# Mutating a nanobody against a Nocardioides WXG100 protein

Our starting design was a 121-residue nanobody, modelled against the helical surface of a WXG100 family type VII secretion target from Nocardioides. Every verdict on binding here came from computed structures and interfaces, with no experiment behind it.

The target: MTVNLTHDSMRRAIAALAKASHQLAEDSARADLRVTAFLDSGWSGVAAERFDEAWQEWKTAAEQVQDGLTSMSELVKAAHADLVHQDDESQRRLDSLAQRLVDRLG

The starting nanobody: QVQLVESGGGLVQAGGSLRLSCAASGFTSGIYSMRWYRQAPGKEREWVAAITSKSGNTYYADSVKGRFTISRDNAKNTVYLQMNSLKPEDTAVYYCNVEARTPSGRTRDYWGQGTQVTVSA

Computed backbone of the complex, before any changes:
């Protein structure tokens, strides 16, 4: 029961992190199209230039968060694969032992 | 000078495939991400896919996930979009976008001219 909850929790975390990363990418891209259209609408001067610079800095930071979320999802995925492998090896050892016991009793 | 050239567009039947390319030149270093957008007639331009330069992670809009694959050849400074299982609703002009650092140290978006993709029923 506890091992099943750990597997399920890890699978949910992998999915949630990946989904959050892709959602941020899509939302950032949508926002960028709207902001860029606004900046291209004829707004000019020092204030417009400072806003454009700040927006570009924000975009770079958002991409770093995207990559961080993806990296965390991949780390949990690798840890989950290790746990599954260990569980499979333990089951194979138990099955092998059980077969050897059956053979001796037979 | 900075230049983005898209290629690989054309006419294809539904269910078919196309591979788009975007060759980037004139960048010194500091390309942060490469992206594909598309715009159908009478519709707003929409994001399709992105690949980040540091990690190489890929991201897709829900409408193309599982059918399209973005990839990059760093040696050629070229980004690709492999489009499989094409549908008529994929018909659009596809634009390459690169976010990169200028020589003055600012970050800017650069856009290609677009390549037409037409998917017939």
């Amino acid at each position: 029961m506890t091992v099943n909850l750990t597997h399920d929790s890890m699978r949910r975390a992998i999915a949630a992190l990946a989904k959050a990363s892709h959602q941020l990418a899509e939302d950032s891209a949508r926002a960028d199209l709207r902001v860029t259209a606004f900046l291209d609408s004829g707004w000019s001067g020092v204030a417009a230039e400072r806003f454009d610079e700040a927006w570009q800095e924000w975009k770079t930071a958002a991409e770093q968060v995207q990559d961080g979320l993806t990296s965390m999802s991949e780390l949990v995925k690798a840890a989950h694969a290790d746990l599954v492998h260990q569980d499979d090896e333990s089951q194979r050892r138990l099955d092998s032992l059980a077969q050897r016991l059956v053979d001796r009793l037979g | 000078q900075v230049q983005l050239v898209e290629s690989g567009g054309g006419l294809v039947q539904a269910g078919g495939s196309l591979r788009l390319s975007c060759a980037a030149s004139g960048f010194t270093s500091g390309i942060y991400s490469m992206r594909w957008y598309r715009q159908a007639p009478g519709k707003e331009r929409e994001w399709v896919a992105a690949i980040t330069s540091k990690s190489g992670n890929t991201y897709y809009a829900d409408s193309v996930k599982g059918r399209f694959t973005i990839s990059r050849d760093n040696a050629k400074n070229t980004v690709y979009l492999q489009m499989n299982s094409l549908k008529p609703e994929d018909t659009a002009v596809y634009y390459c976008n690169v976010e990169a650092r200028t020589p003055s140290g600012r970050t800017r978006d650069y856009w290609g001219q677009g390549t037409q993709v037409t998917v017939s029923a």

Residues are numbered sequentially along each chain, not by an antibody scheme.

The nanobody's framework residues Tyr37, Arg45 and Trp47 covered the target's Ala25, Glu26, Ala29 and Leu33. CDR2 gathered hydrogen bonds around the target's Asp67, CDR1 reached Glu63, and CDR3 lay along the stretch from Glu53 to Thr60. Each mutant was compared with the best design so far, which we call the parent sequence. Mutated residues always belong to the nanobody, and their partners to the target.

## 1. Thr58 and Thr107

We began with isoleucine in place of Thr58, which grazed the target's His22 from CDR2, and arginine in place of Thr107, which rested on Gln56 from CDR3. The pair was predicted to improve binding, and the mutant became the parent sequence.

Ile58 remained peripheral. Arg107 formed a salt bridge with the target's Glu63 and a hydrogen bond to Thr60, despite the like charge of Lys59 nearby, while the nanobody's Ser33 and Arg35 gave up their bonds to Glu63. Arginine's reach offered a plausible explanation, though neither mutation was tested alone.

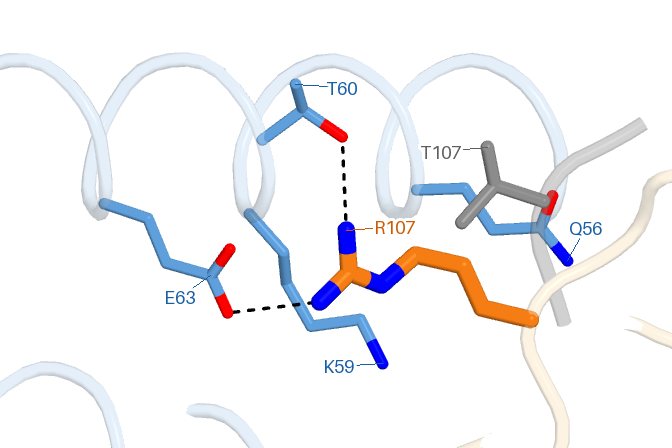
Arginine in place of Thr107 near Gln56, Lys59, Thr60 and Glu63, with the old side chain gray, the new one orange and target residues blue. Each close-up shows one of several predicted models, with close polar atoms joined by dashes; only those that persist from model to model count as bonds in the text.

## 2. Arg106

Next came glutamate in place of Arg106, a CDR3 residue that now paired with the target's Asp52 and leaned on Gln56. This was expected to reduce affinity sharply. No reliable binding mode emerged, probably because the charge reversal turned attraction to Asp52 into repulsion.

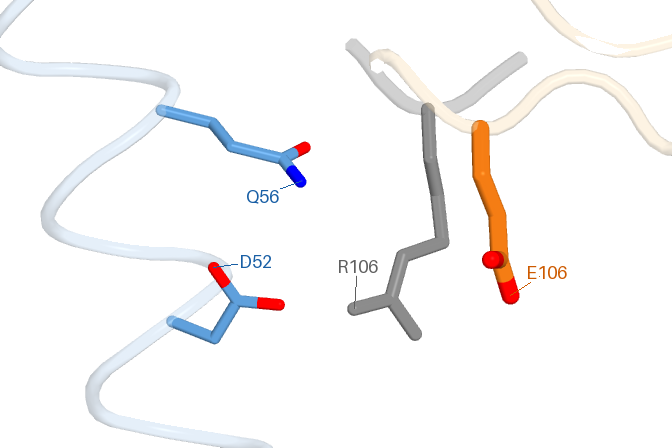
Glutamate in place of Arg106, overlaid on the parent's pose near Asp52 and Gln56.

## 3. Tyr59

This mutant had histidine in place of Tyr59. The CDR2 tyrosine lay against the target's Ser21, His22, Ala25 and Gln66, and hydrogen-bonded to Asp67, Thr70 and the backbone of Gln66 and Asp67.

The modelled interaction got much weaker, and its geometry became uncertain. Histidine's shorter ring probably could not both fill the site and reach those polar partners.

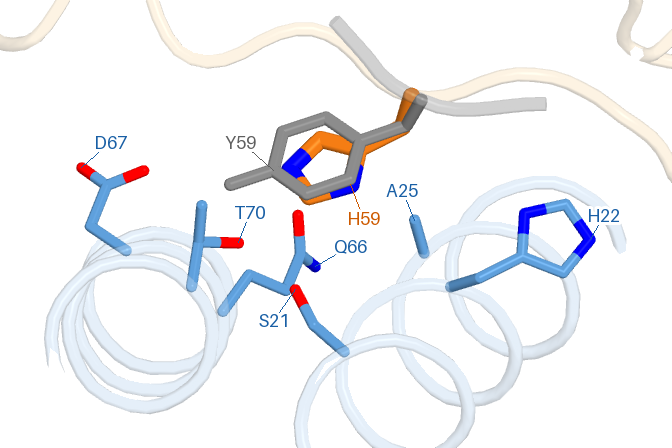
Histidine in place of Tyr59, among Ser21, His22, Ala25, Gln66, Asp67 and Thr70.

## 4. Glu99

In CDR3, glutamine in place of Glu99 altered a residue that was salt-bridged to the target's Lys59. The mutation was predicted to be beneficial, and it was carried forward.

Gln99 only brushed Asp32 and Lys59, so new contacts did not explain the gain. Shedding a negative charge near the target's Asp32 and Glu63 may have been worth more than the salt bridge.

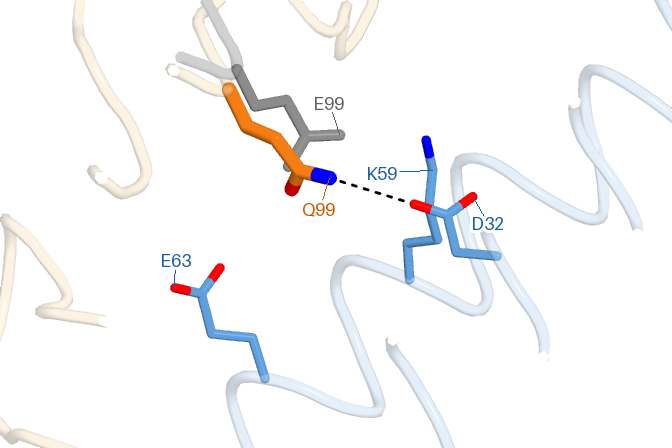
Glutamine in place of Glu99, with Asp32, Lys59 and Glu63.

## 5. Tyr32 and Tyr59

Here we had phenylalanine in place of Tyr32, a CDR1 residue at the edge of the target's Glu63, and asparagine in place of Tyr59, whose ring lay between the Ala25 and Gln66 helices. The mutant was expected to be a far weaker binder.

It found no convincing pose. Losing the well-connected ring at 59 was the likelier cause, but the two effects could not be separated.

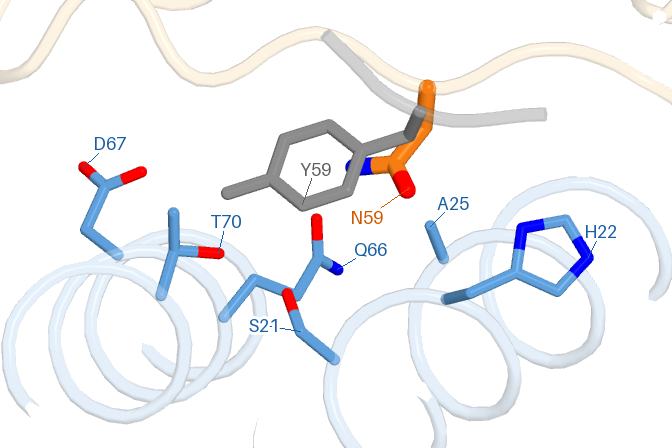
Asparagine in place of Tyr59, near Ser21, His22, Ala25, Gln66, Asp67 and Thr70.

## 6. Thr52 and Arg108

The next mutant combined arginine in place of Thr52, which sat against the target's Glu63 in CDR2, with asparagine in place of Arg108, a CDR3 residue without a lasting partner. Together they were expected to enhance affinity, and both entered the parent sequence.

Arg52 stayed against Glu63 while adding a hydrogen bond to Gln66 and a salt bridge with Asp67. Asn108 found no steady contact. A long cation in this acidic patch seemed the likely benefit, although it was not isolated.

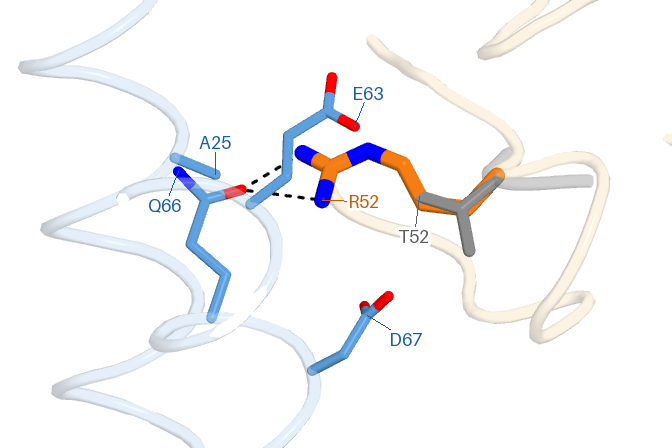
Arginine in place of Thr52, with Ala25, Glu63, Gln66 and Asp67.

## 7. Asp109

We then had threonine in place of Asp109, a CDR3 carboxylate close to the target's similarly charged Asp32. The change was predicted to impair binding severely.

Thr109 held no stable contact, and the nanobody shifted, breaking the links from its Glu44 to the target's Arg34 and from its Ser55 to Asp67. The aspartate's own contacts did not account for this; perhaps it supported the loop's shape.

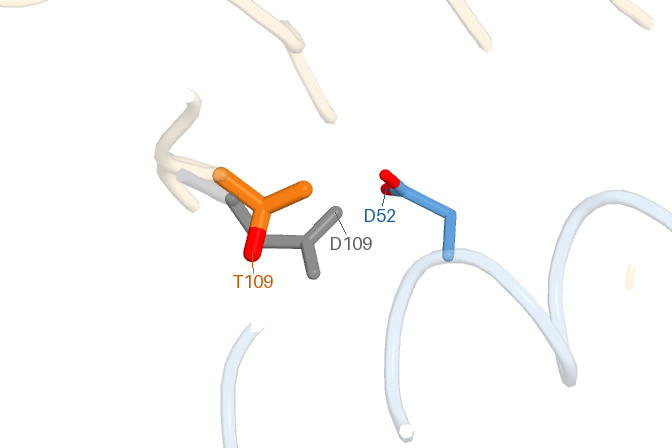
Threonine in place of Asp109 near the target's Asp52, with the parent overlaid on the mutant's pose.

## 8. Ser33 and Arg106

Tyrosine in place of Ser33, which lightly touched the target's Glu63 from CDR1, came with histidine in place of Arg106, the partner of Asp52. The combination was predicted to be strongly deleterious.

The complex could not be placed with confidence. Histidine, shorter and mostly neutral, would struggle to keep the salt bridge, and tyrosine may have added crowding.

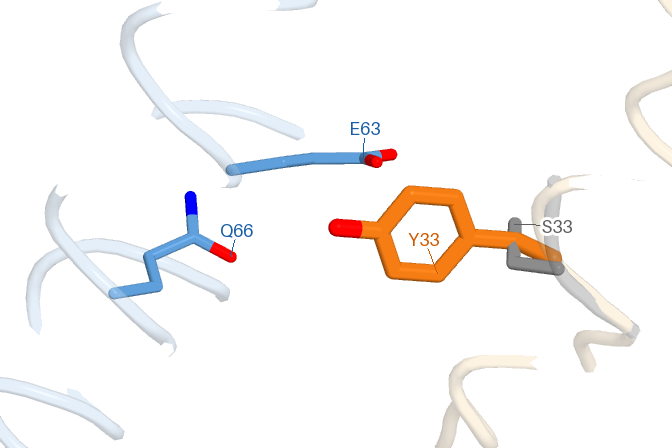
Tyrosine in place of Ser33, overlaid on the parent's pose beside Glu63 and Gln66.

## 9. Tyr59 and Asp109

This mutant carried glutamate in place of Tyr59, which bonded to the target's Asp67 and Thr70, and glutamate in place of Asp109, the neighbor of Asp32. A large drop in affinity was predicted.

No dependable pose remained. Glu59 would trade ring packing for a negative charge beside Asp67, though the longer acid at 109 could also have contributed.

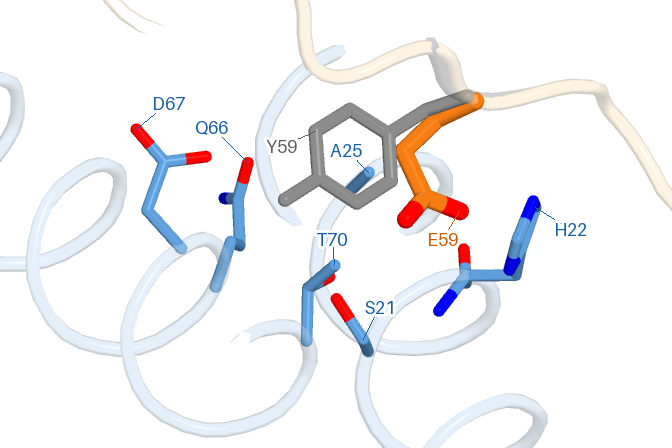
Glutamate in place of Tyr59, overlaid on the parent's pose among Ser21, His22, Ala25, Gln66, Asp67 and Thr70.

## 10. Arg106

With glutamine in place of Arg106, the residue paired with the target's Asp52 became neutral. The modelled interaction weakened greatly.

Gln106 had no regular partner, the pose moved, and CDR2 lost some of its hydrogen bonds to Asp67. Since glutamate and glutamine had each fared badly alone, arginine's positive charge appeared to help hold the whole nanobody in position.

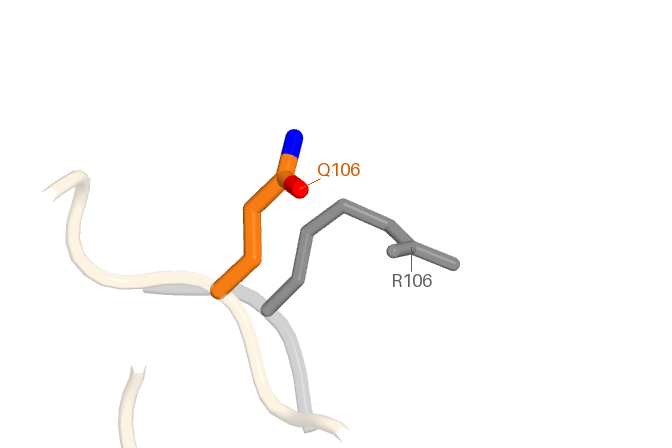
Glutamine in place of Arg106, with the parent overlaid on the mutant's pose and no target residue near enough to draw.

## 11. Tyr59

Tryptophan in place of Tyr59 enlarged the ring that lay on the target's His22 and Ala25 and bonded to Asp67 and Thr70. We were left with what was expected to be a much weaker binder.

Its placement was uncertain. Aromatic character alone seemed insufficient, as tryptophan is wider and lacks the hydroxyl.

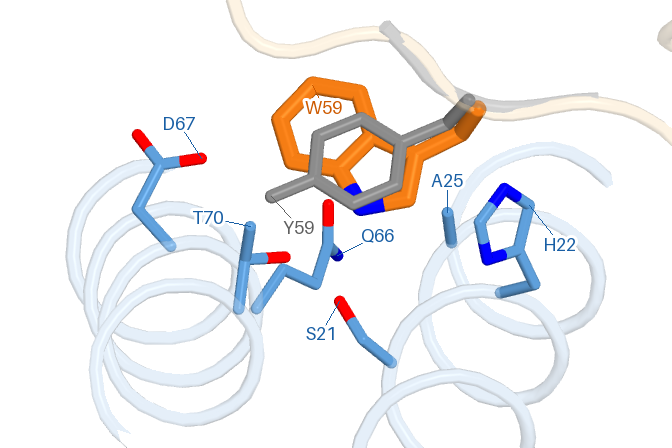
Tryptophan in place of Tyr59, overlaid on the parent's pose near Ser21, His22, Ala25, Gln66, Asp67 and Thr70.

## 12. Arg35 and Asn57

Glycine in place of Arg35, a CDR1 residue skimming the target's Asp32, accompanied serine in place of Asn57, which bonded to Asp67 and packed against it and Thr70 from CDR2. The pair was predicted to be roughly neutral, and the parent sequence stayed.

Gly35 had no steady contact and Ser57 only faint ones, while the nanobody's Asp109 gained a salt bridge with the target's Lys59. Either the original contacts mattered little or this bridge compensated.

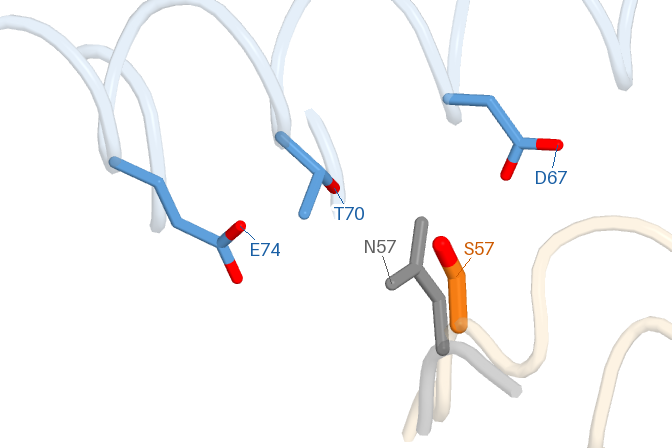
Serine in place of Asn57, with Asp67, Thr70 and Glu74.

## 13. Arg35

Next was tyrosine in place of Arg35, which had only slight contact with the target's Asp32. This was expected to reduce affinity.

Tyr35 hydrogen-bonded to Glu63, but the nanobody's Arg107 stopped packing against the target's Lys59. As glycine had been tolerated in the previous pair, a rigid ring disturbing its neighbors seemed a better explanation than the missing arginine.

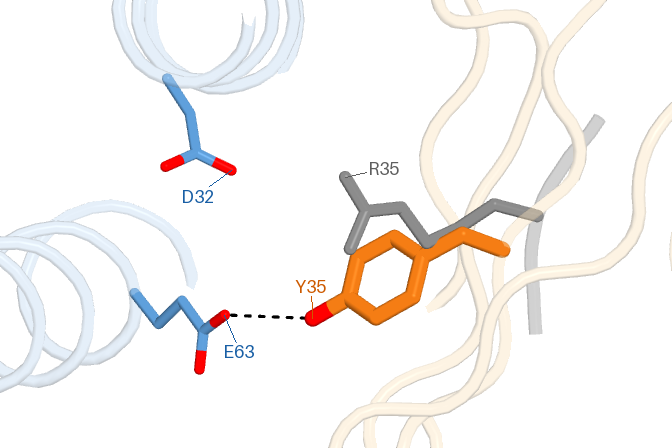
Tyrosine in place of Arg35, with Asp32 and Glu63.

## 14. Arg52 and Arg107

This mutant had leucine in place of Arg52, which engaged the target's Glu63, Gln66 and Asp67, and tyrosine in place of Arg107, which engaged Gln56, Lys59, Thr60 and Glu63. Binding was predicted to be badly impaired.

Leu52 still rested on Glu63, and Tyr107 on Gln56 and Thr60, but the salt bridges and hydrogen bonds at both positions vanished. The nanobody's Arg106 also switched from Asp52 to Glu53. Packing apparently could not replace charge pairing here.

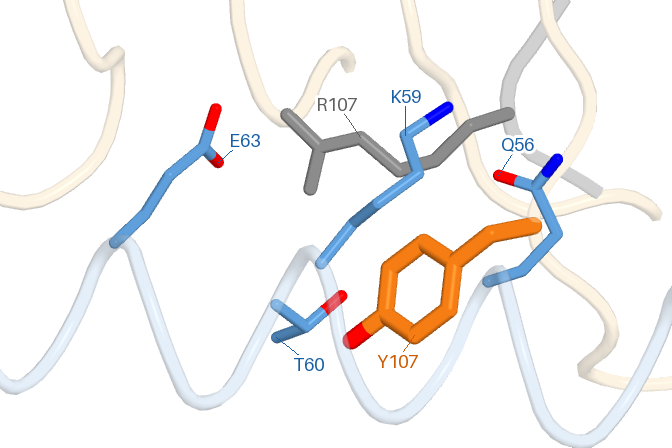
Tyrosine in place of Arg107, with Gln56, Lys59, Thr60 and Glu63.

## 15. Tyr59

Arginine in place of Tyr59 put a cation where the ring had met the target's Ala25, Gln66, Asp67 and Thr70. The prediction was strongly deleterious.

No trustworthy pose was found. Even beside Asp67, the site seemed to need tyrosine's shape and hydroxyl more than a complementary charge.

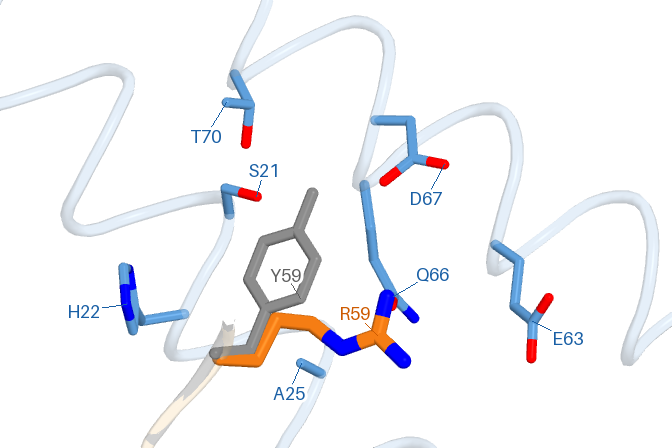
Arginine in place of Tyr59, overlaid on the parent's pose near His22, Ala25, Glu63, Gln66, Asp67 and Thr70.

## 16. Arg52 and Tyr59

Lysine in place of Arg52 joined arginine in place of Tyr59, changing two residues that bonded to the target's Gln66 and Asp67. The modelled interaction became far weaker, with no settled arrangement. Arg59 had done the same alone, so we learned little about lysine.

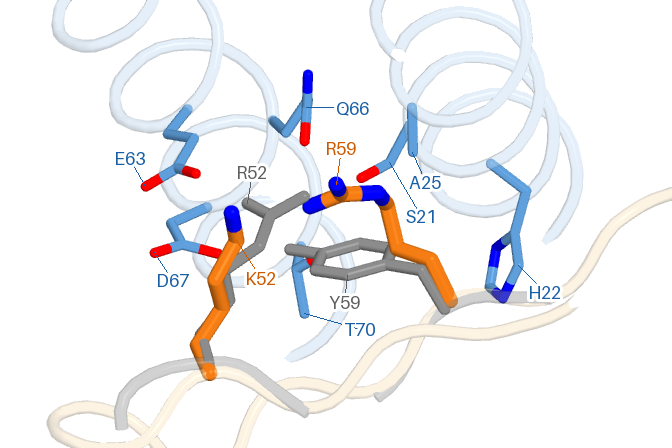
Lysine in place of Arg52 and arginine in place of Tyr59, overlaid on the parent's pose around Ala25, Glu63, Gln66, Asp67 and Thr70.

## 17. Tyr59 and Gln99

Histidine in place of Tyr59, the residue spanning the target's Ser21 to Thr70 site, was paired with tyrosine in place of Gln99, by now hydrogen-bonded to Asp32. Affinity was expected to fall steeply.

Tyr99 packed against Lys59 and Glu63 and bonded to Thr60 and the Gln56 backbone. His59, however, kept only the packing on Ser21 and Ala25. Its missing hydrogen bonds supported our earlier reading that histidine was too short, and Tyr99's contacts evidently did not make up for them.

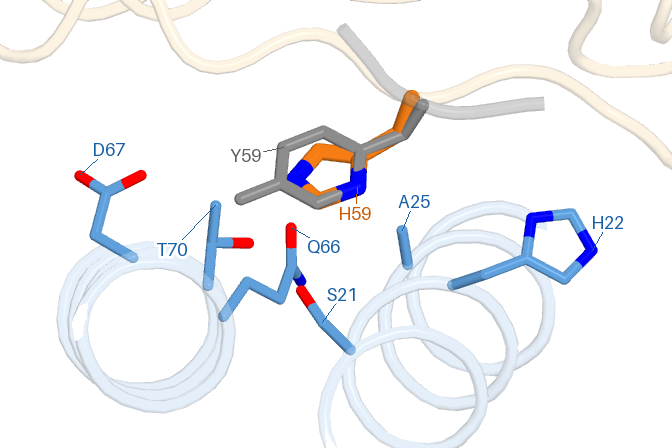
Histidine in place of Tyr59, with Ser21, His22, Ala25, Gln66, Asp67 and Thr70.

## 18. Arg52 and Arg107

Threonine in place of Arg52, the partner of the target's Asp67, came with serine in place of Arg107, the partner of Glu63. This mutant was expected to be a much weaker binder.

The model offered no firm pose. Neither small alcohol could form a salt bridge, which probably explained it, though each one's share remained unknown.

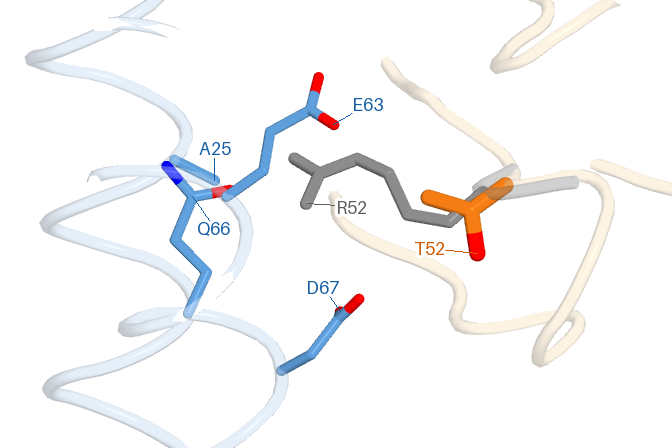
Threonine in place of Arg52, overlaid on the parent's pose near Ala25, Glu63, Gln66 and Asp67.

## What this target wants

The best design was mutant 6, carrying Arg52, Ile58, Gln99, Arg107 and Asn108. It had a confidently modelled interface and was predicted to bind far better than the start.

Its sequence: QVQLVESGGGLVQAGGSLRLSCAASGFTSGIYSMRWYRQAPGKEREWVAAIRSKSGNIYYADSVKGRFTISRDNAKNTVYLQMNSLKPEDTAVYYCNVQARTPSGRRNDYWGQGTQVTVSA

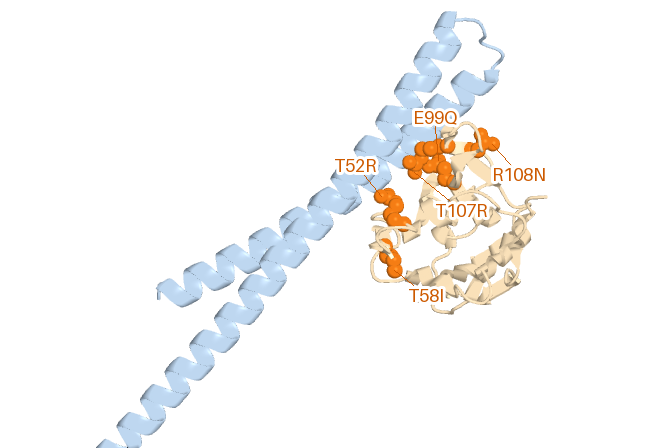
The final complex, with the target pale blue, the nanobody pale orange and side chains that differ from the start as orange spheres.

The predictions favored a binder with tyrosine at 59, packing between the target's helices and bonding to Asp67 and Thr70. They also favored arginines facing the target's acids: Arg106 at Asp52, Arg107 at Glu63 and Arg52 at Asp67, although the last two were only tested in pairs. Neutral glutamine was preferred to glutamate at 99, and aspartate to threonine at 109, the latter for unclear reasons. The framework's Tyr37, Trp47 and Trp111 covered the target's surface from Ala25 to Leu33, but were never varied.

The predictions argued against replacing Tyr59, even with another aromatic, against removing or reversing the charges of those arginines, and against putting tyrosine at 35.